Engineer: The target is an endonuclease/exonuclease/phosphatase family protein from Actinomycetes.

Target sequence: MLLVSANVNGIRAAVRRGGLAWLEAAAPDVVTLQEVRASDAELRAALAGSAFEGWHVAHVASTTKGRAGVAVLSRTAPLAVRESLRGPAGEEFAGAGRWVEADVVVGQSVVTVASAYVHTGEAGTPRQDEKMRFLSAMTQRLREWTDDGRCSRRRLTGSSR

Starting nanobody, numbered sequentially along the chain: QVQLVETGGGLVQAGGSLRLSCAASGSIFRIDKMGWFRQAPGKEREFVATIDWDDGSTYYADSVKGRFTISRDNGKNMVYLQMHSLKPEDTAIYYCAAVQRTSGFPFIRRIYWGQGTQVTVSS

Structure prediction before any mutation:
Amino acid sequence: MLLVSANVNGIRAAVRRGGLAWLEAAAPDVVTLQEVRASDAELRAALAGSAFEGWHVAHVASTTKGRAGVAVLSRTAPLAVRESLRGPAGEEFAGAGRWVEADVVVGQSVVTVASAYVHTGEAGTPRQDEKMRFLSAMTQRLREWTDDGRCSRRRLTGSSR
Amino acid sequence: QVQLVETGGGLVQAGGSLRLSCAASGSIFRIDKMGWFRQAPGKEREFVATIDWDDGSTYYADSVKGRFTISRDNGKNMVYLQMHSLKPEDTAIYYCAAVQRTSGFPFIRRIYWGQGTQVTVSS
């Protein structure tokens, strides 16, 4: 399986510069995009005529036009798409265009893939605090993915040891 | 090995309803999610719906949203697909699928397929 991540800094601008050619040449199984800066329709139009035409697109745009936006592209439809982080972080960062996850079938496997965009912060400012809250929420989400019962196994199996 | 057996397929008139069932057996330890796919003649297998085994959250293909409902019975290791407002385009072999967690790489899981059940929607 080949997964390629690309920060496109505006998908329409990237296409005009020929920026999809290297991505097409890599022949990936899954692509993650950051800084899409486009609506669903604009993203779909930008991919038209490329090797990614007809691919499934799991896209979260920012509610602020021209900002952020993340996507997961896959040849086959994902089994699930989650457009936000869970719990309070999902509420805080709703509409930010910074997180999307997809469960993608590749061969005989299902792979969880995320596209994430972490904004710039500056020490001692509210923007840095927001960045740190986003990073903390990302870390918690990744722990949930990797929590194959390490802590739960110890609790669940502690009496059987 | 996870074994999956679909039932409930058949012939139905357009606008009609049908309910598919899938029973999971064998090594059903650590089921992550179950779902349905379909394959029409001459087409690739396509996703229909999934349900997360733990929290019951659902995800649907756009072509079936509002018409199909996936549900589960964890106690019986069953998943169901309730289909309403059926169209001739829904004619396909419907496959049950199960996703099983592995202990090594939690991001990568094994998918298992049933034998399929035929759904035919006449105009």

Analyst: Every structure and outcome here comes from computational prediction, not from measurement.

Engineer: The first variant changes glycine 104 to arginine and proline 106 to serine in the nanobody's CDR3 loop. Neither old residue has a steady target contact. Does it outperform the starting design at binding?

Analyst: Yes, it is predicted to, and it becomes the reference for further edits. The pose shifts: Ser106 rests against target Trp145 and hydrogen-bonds to its backbone, binder Phe105 meets target Thr146, and Arg104 only grazes that stretch. Replacing proline frees a backbone NH, which may help, though neither edit is isolated.

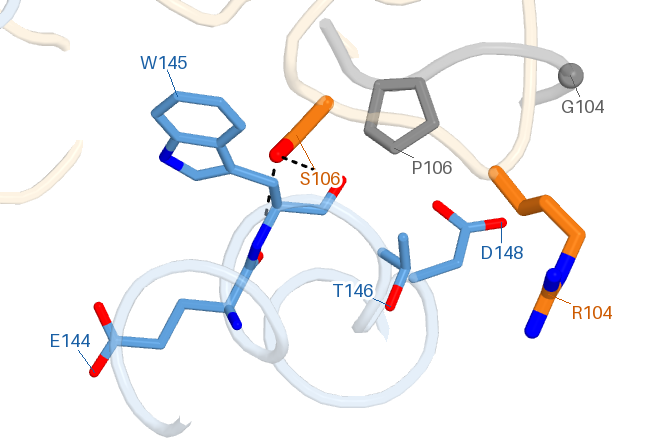
Proline 106 to serine and glycine 104 to arginine near target Trp145 and Thr146, with old side chains gray, new ones orange and target residues blue. Here and below, any dashes link polar atoms that lie close in one sampled model; the description keeps to bonds found in a majority of the models.

Engineer: Next come lysine 33 to leucine in CDR1, isoleucine 51 to glutamate and tryptophan 53 to leucine in CDR2, and isoleucine 111 to leucine in CDR3. Lys33 touches target Leu79 and forms a salt bridge with Asp103, close to Arg82. Ile111 contacts target Gln108 and Val110, while the other two lack steady contacts. What happens to the complex's strength?

Analyst: The modelled complex strengthens, and all four edits carry into the new reference. Leu33 stays against target Leu79, giving up the bridge but perhaps relieving repulsion from Arg82. Leu111 keeps a backbone bond to target Gln108 and nestles against Val105 and Val110, plausibly a better hydrophobic fit. Positions 51 and 53 remain unengaged, and binder Asp55 gains a bridge to target Arg86.

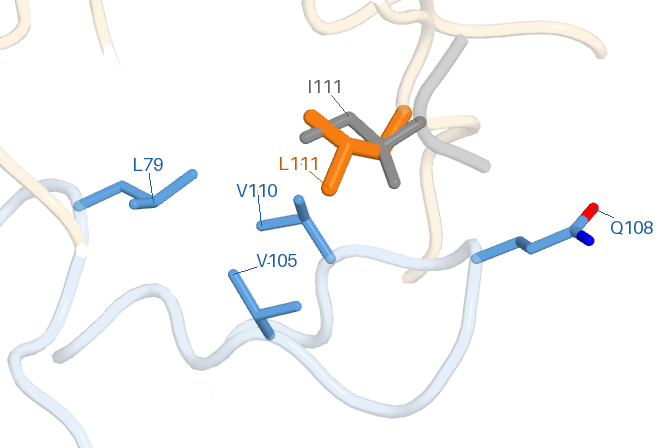
Isoleucine 111 to leucine beside target Val105, Gln108 and Val110.

Engineer: Would I regret ordering arginine 30 to leucine, aspartate 32 to proline, tyrosine 59 to arginine and arginine 109 to glutamine? In CDR1, Arg30 pairs with target Asp148 and Asp32 brushes target Arg150. CDR2's Tyr59 covers target Leu79 through Val81. CDR3's Arg109 bridges to target Asp103, near Arg82, and bonds to Val110's backbone.

Analyst: Probably; predicted binding gets much worse. The pose shifts and both salt bridges vanish. Leu30 touches target Gly149, Gln109 keeps only the backbone bond, and Arg59 bonds to target Pro78's backbone. Losing charge pairs and aromatic packing together likely explains the drop.

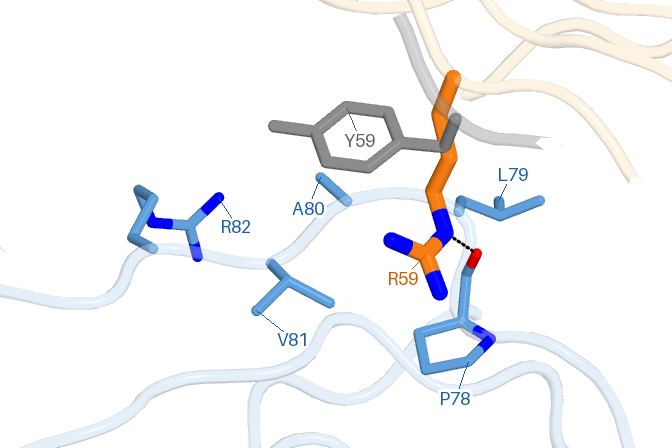
Tyrosine 59 to arginine beside target Pro78 through Arg82.

Engineer: Rate aspartate 52 to threonine, aspartate 55 to asparagine, serine 106 to threonine and isoleucine 108 to tyrosine: helps, hurts, or neutral? Asp52 grazes target Arg86, which Asp55 pairs with. Ser106 bonds to target Trp145, and Ile108 skims target Ser109 through Val111.

Analyst: It hurts predicted binding. Thr106 keeps the bonds and Tyr108 adds contacts with target Ser109 and Val111, but Thr52 and Asn55 leave target Arg86 alone. Removing two negative charges beside that arginine may be the cost.

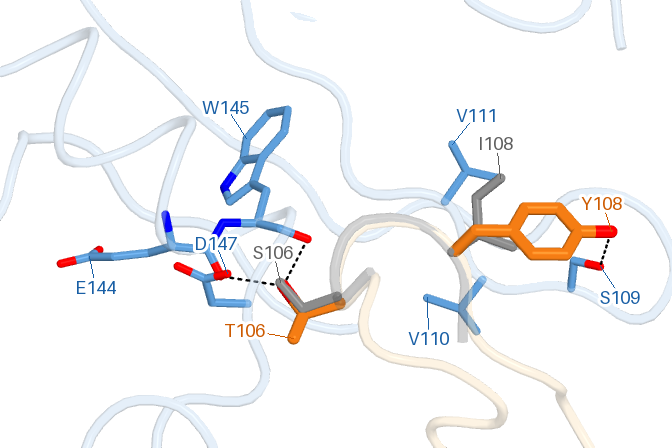
Serine 106 to threonine and isoleucine 108 to tyrosine near target Ser109, Val111 and Trp145.

Engineer: Does threonine 102 to valine with isoleucine 108 to leucine outperform the reference? Both are in CDR3, where Thr102 has no steady partner and Ile108 only skims the target strand.

Analyst: No, it is predicted to underperform. Val102 stays unengaged and Leu108 grazes target Ser109. The pose shifts, and binder Thr50 loses its packing against target Leu79 while other contacts form. That mixed exchange doesn't clearly explain the decline.

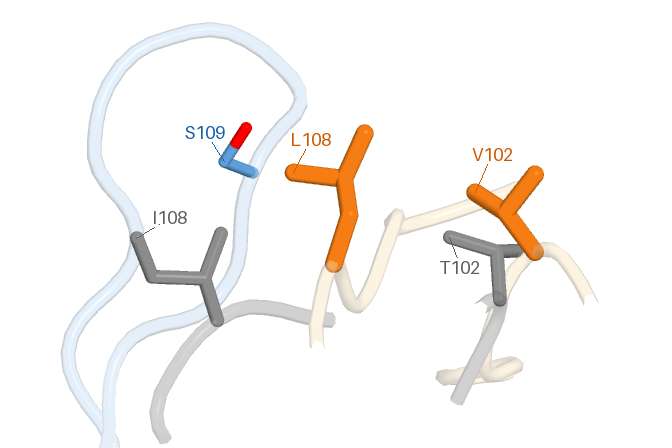
Isoleucine 108 to leucine and threonine 102 to valine with target Ser109, the old binder overlaid on the new pose.

Engineer: What does isoleucine 108 to leucine do to the complex's strength alongside arginine 110 to lysine? Arg110 just brushes target Gln108.

Analyst: Nothing notable in the prediction. Both positions keep their glancing contacts. Binder Asp55 loses its bridge to target Arg86, suggesting that this pair alone matters little.

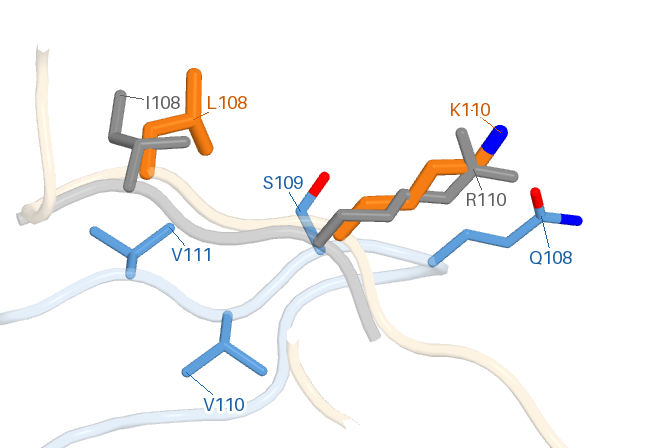
Isoleucine 108 to leucine and arginine 110 to lysine along target Gln108 through Val111.

Engineer: Would I regret leucine 33 to arginine, phenylalanine 105 to tyrosine, serine 106 to alanine and isoleucine 108 to proline? The first three contact target Leu79, Thr146 and Trp145 respectively, and Ile108 is peripheral.

Analyst: Probably; expected binding gets worse. In a shifted pose, Arg33 bridges to target Asp103 but sits near the positive Arg82. Tyr105 and Ala106 lose the target helix, and although Pro108 meets target Ser109, binder Phe107 loses its backbone bond to target Thr112. A poorly seated CDR3 is a plausible cause.

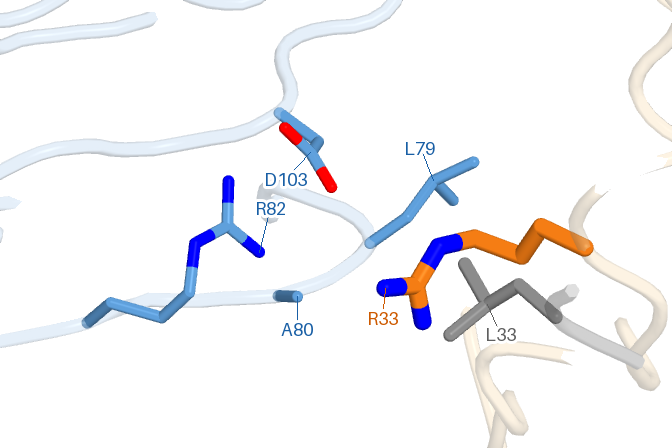
Leucine 33 to arginine near target Leu79, Arg82 and Asp103.

Engineer: Rate arginine 101 to tryptophan, phenylalanine 107 to asparagine, arginine 109 to methionine and leucine 111 to threonine. Arg101 and Arg109 pair with target Asp148 and Asp103. Phe107 lies against target Trp145, and Leu111 against target Val105 and Val110.

Analyst: It hurts predicted binding badly. No reliable pose emerges, so the new contacts are unknown. Stripping two charges and two hydrophobic side chains from CDR3 probably removes too much of its grip.

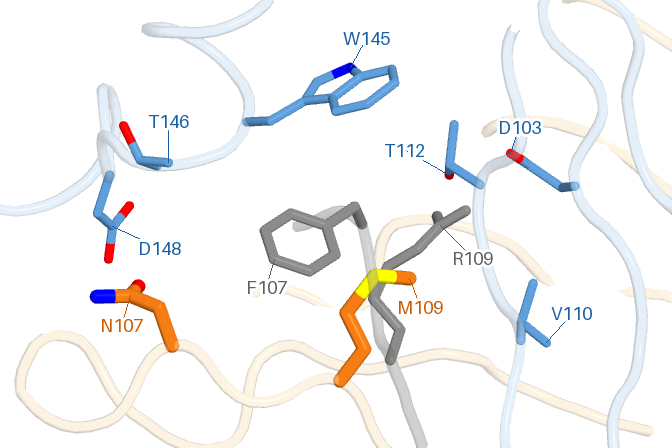
Arginine 109 to methionine and phenylalanine 107 to asparagine, overlaid on the reference pose near target Asp103 and Trp145.

Engineer: Does phenylalanine 107 to methionine with arginine 109 to glutamate outperform the reference? Besides those side-chain contacts, the old residues bond to the target backbone at Thr112 and Val110.

Analyst: No, it is predicted to fall far short, and its placement is uncertain. Glutamate would likely repel target Asp103, though losing the aromatic ring could matter too.

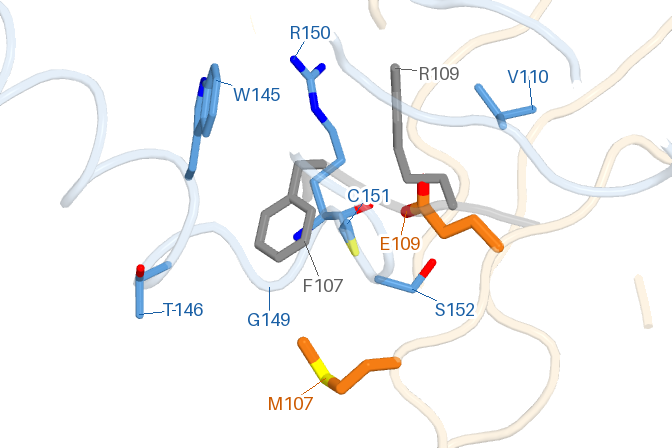
Arginine 109 to glutamate and phenylalanine 107 to methionine with target Val110, Trp145 and Thr146.

Engineer: What do serine 106 to alanine and isoleucine 108 to glutamate do to the complex? Ser106 bonds to target Trp145's backbone, and Ile108 lies loosely by target Val110 and Val111.

Analyst: They greatly weaken it in the prediction. Neither new residue holds a contact, and the shifted binder loses packing at target Thr146 and the bond to Thr112. The missing hydroxyl, or a charge beside valines, may dislodge the loop.

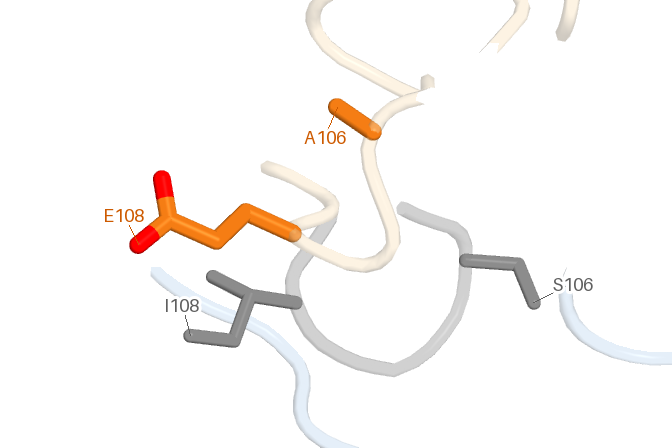
Serine 106 to alanine and isoleucine 108 to glutamate, the old binder overlaid on the new pose.

Engineer: Would I regret arginine 30 to glutamine, threonine 50 to isoleucine, isoleucine 108 to valine and leucine 111 to threonine? Arg30 pairs with target Asp148, and CDR2's Thr50 touches target Leu79 and bonds to its backbone. Ile108 is peripheral, while Leu111 covers two target valines.

Analyst: Probably; computed binding is far worse, with no dependable pose. The edits may sacrifice a salt bridge, a hydrogen bond and hydrophobic packing at once.

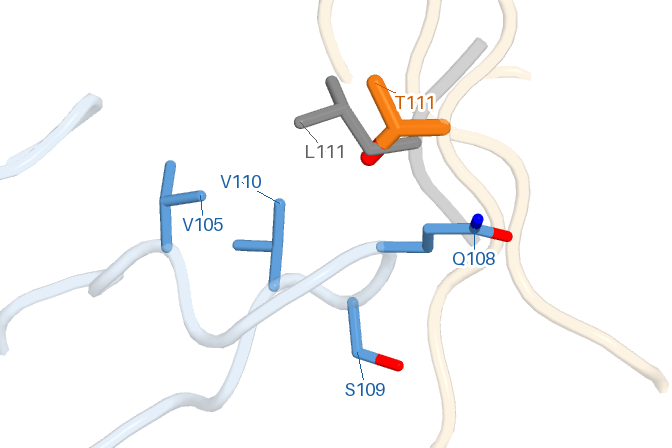
Leucine 111 to threonine, overlaid on the reference pose near target Val105 and Val110.

Engineer: Rate serine 103 to glycine with isoleucine 108 to leucine. Binder Ser103 has no steady contact, and Ile108 only light ones.

Analyst: Neutral, as predicted binding goes. The pose shifts, but Gly103 stays free and Leu108 still skims the strand. Leucine again looks tolerated here, which hints that Val102 drove the earlier decline.

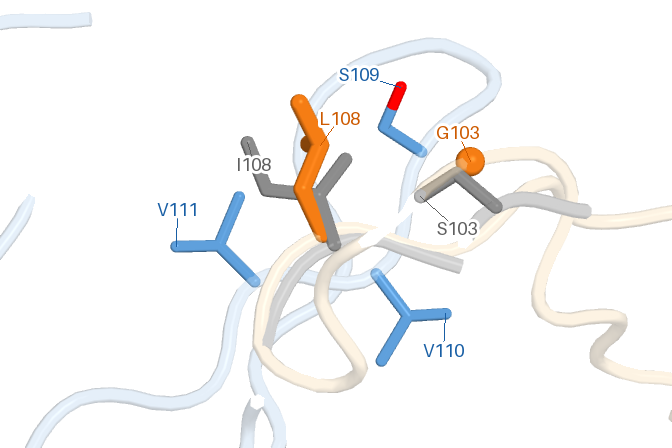
Isoleucine 108 to leucine and serine 103 to glycine with target Ser109 through Val111.

Engineer: Take tyrosine 59 to glycine, phenylalanine 105 to tyrosine, isoleucine 108 to threonine and arginine 110 to histidine. Tyr59 covers target Leu79 through Val81, Phe105 meets target Thr146, and the others make glancing contacts. Does this outperform the reference?

Analyst: No, it is predicted to underperform severely and cannot be placed with confidence. Deleting Tyr59's ring is my main suspect, though the other edits may contribute.

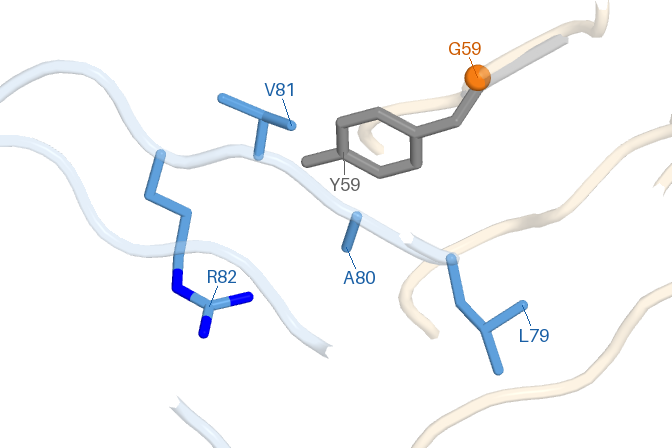
Tyrosine 59 to glycine, overlaid on the reference pose beside target Leu79 through Arg82.

Engineer: What do arginine 101 to lysine and phenylalanine 105 to tryptophan do to the complex's strength? Arg101 bridges to target Asp148, and Phe105 rests on target Thr146.

Analyst: Nothing notable is predicted. Trp105 preserves the packing, while Lys101 has no steady partner. That bridge seems dispensable, unless the larger ring compensates.

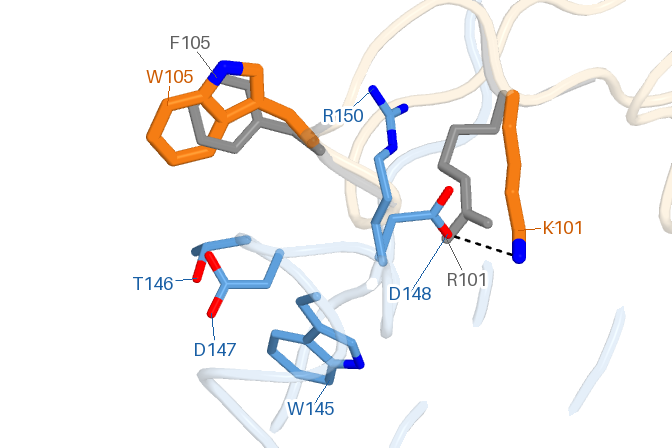
Arginine 101 to lysine and phenylalanine 105 to tryptophan near target Thr146 and Asp148.

Engineer: Would I regret phenylalanine 29 to serine, aspartate 32 to phenylalanine, serine 106 to alanine and leucine 111 to asparagine? Phe29 is unengaged, Asp32 brushes target Arg150, Ser106 bonds to target Trp145, and Leu111 covers target Val105 and Val110.

Analyst: Probably; modelled binding drops sharply. The pose shifts, Ala106 lets go of target Trp145, and Asn111 loses target Val105. Binder Arg109 also parts from target Asp103. New salt bridges elsewhere apparently cannot make up for a loosened CDR3.

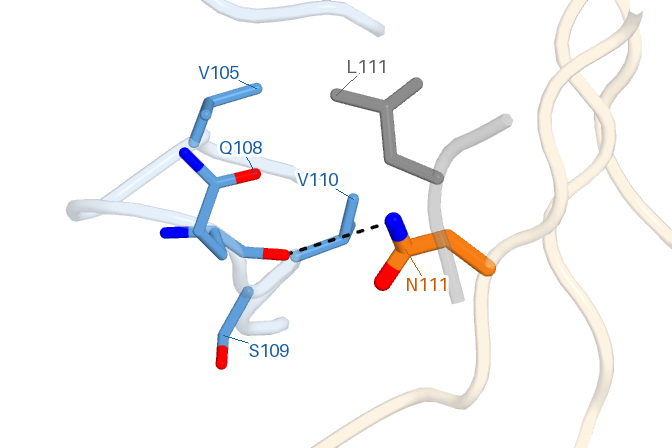
Leucine 111 to asparagine near target Val105, Gln108 and Val110.

Engineer: Rate aspartate 55 to glutamine, arginine 101 to asparagine, phenylalanine 107 to tryptophan and arginine 109 to lysine. The old side chains engage target Arg86, Asp148, Trp145 and Asp103 respectively.

Analyst: It hurts predicted binding. Trp107 keeps the old contacts and Lys109 keeps its backbone bond, but all three salt bridges disappear. Since the other two went missing earlier without clear cost, the bridge to target Asp103 may matter most.

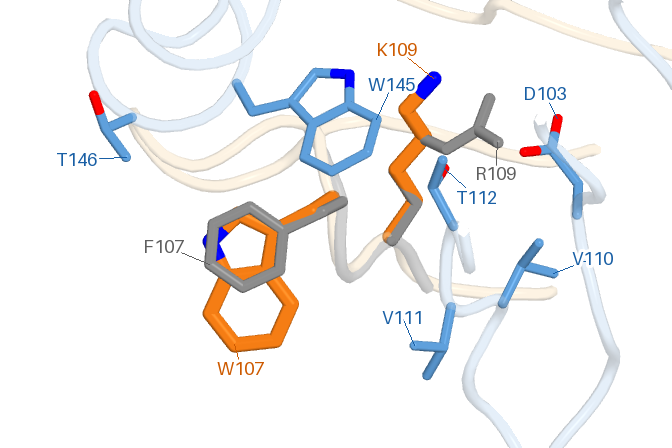
Phenylalanine 107 to tryptophan and arginine 109 to lysine near target Asp103, Thr112 and Trp145.

Engineer: Which design is best overall?

Analyst: The second variant, carrying the six edits from the first two steps, is predicted to bind far better than the start.

Its sequence: QVQLVETGGGLVQAGGSLRLSCAASGSIFRIDLMGWFRQAPGKEREFVATEDLDDGSTYYADSVKGRFTISRDNGKNMVYLQMHSLKPEDTAIYYCAAVQRTSRFSFIRRLYWGQGTQVTVSS

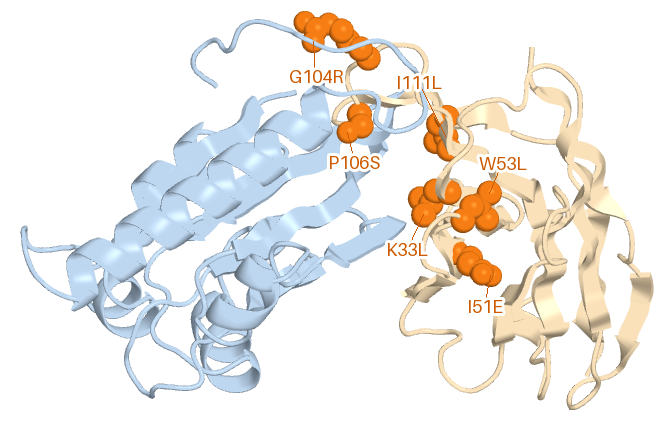
The final complex, target pale blue and binder pale orange, with side chains that differ from the start as orange spheres.

Engineer: What does this target want from a binder?

Analyst: The predictions favor hydrophobic cover for target Leu79, supplied by binder Leu33, Phe37, Phe47 and Tyr59, with Thr50 adding a hydrogen bond. They also favor CDR3 pairing its backbone with target Gln108, Val110 and Thr112. Along that loop, the preferred side chains are arginine at 109 for target Asp103, leucine at 111 for the target valines, and serine at 106 between aromatic rings for target Trp145 and Thr146.

Binder positions 101, 103, 108 and 110 appear to tolerate some conservative edits. The predictions discourage replacing Tyr59 or Arg109, putting alanine at 106, or making 111 polar. Because the edits always come in groups, each single-position preference remains an inference.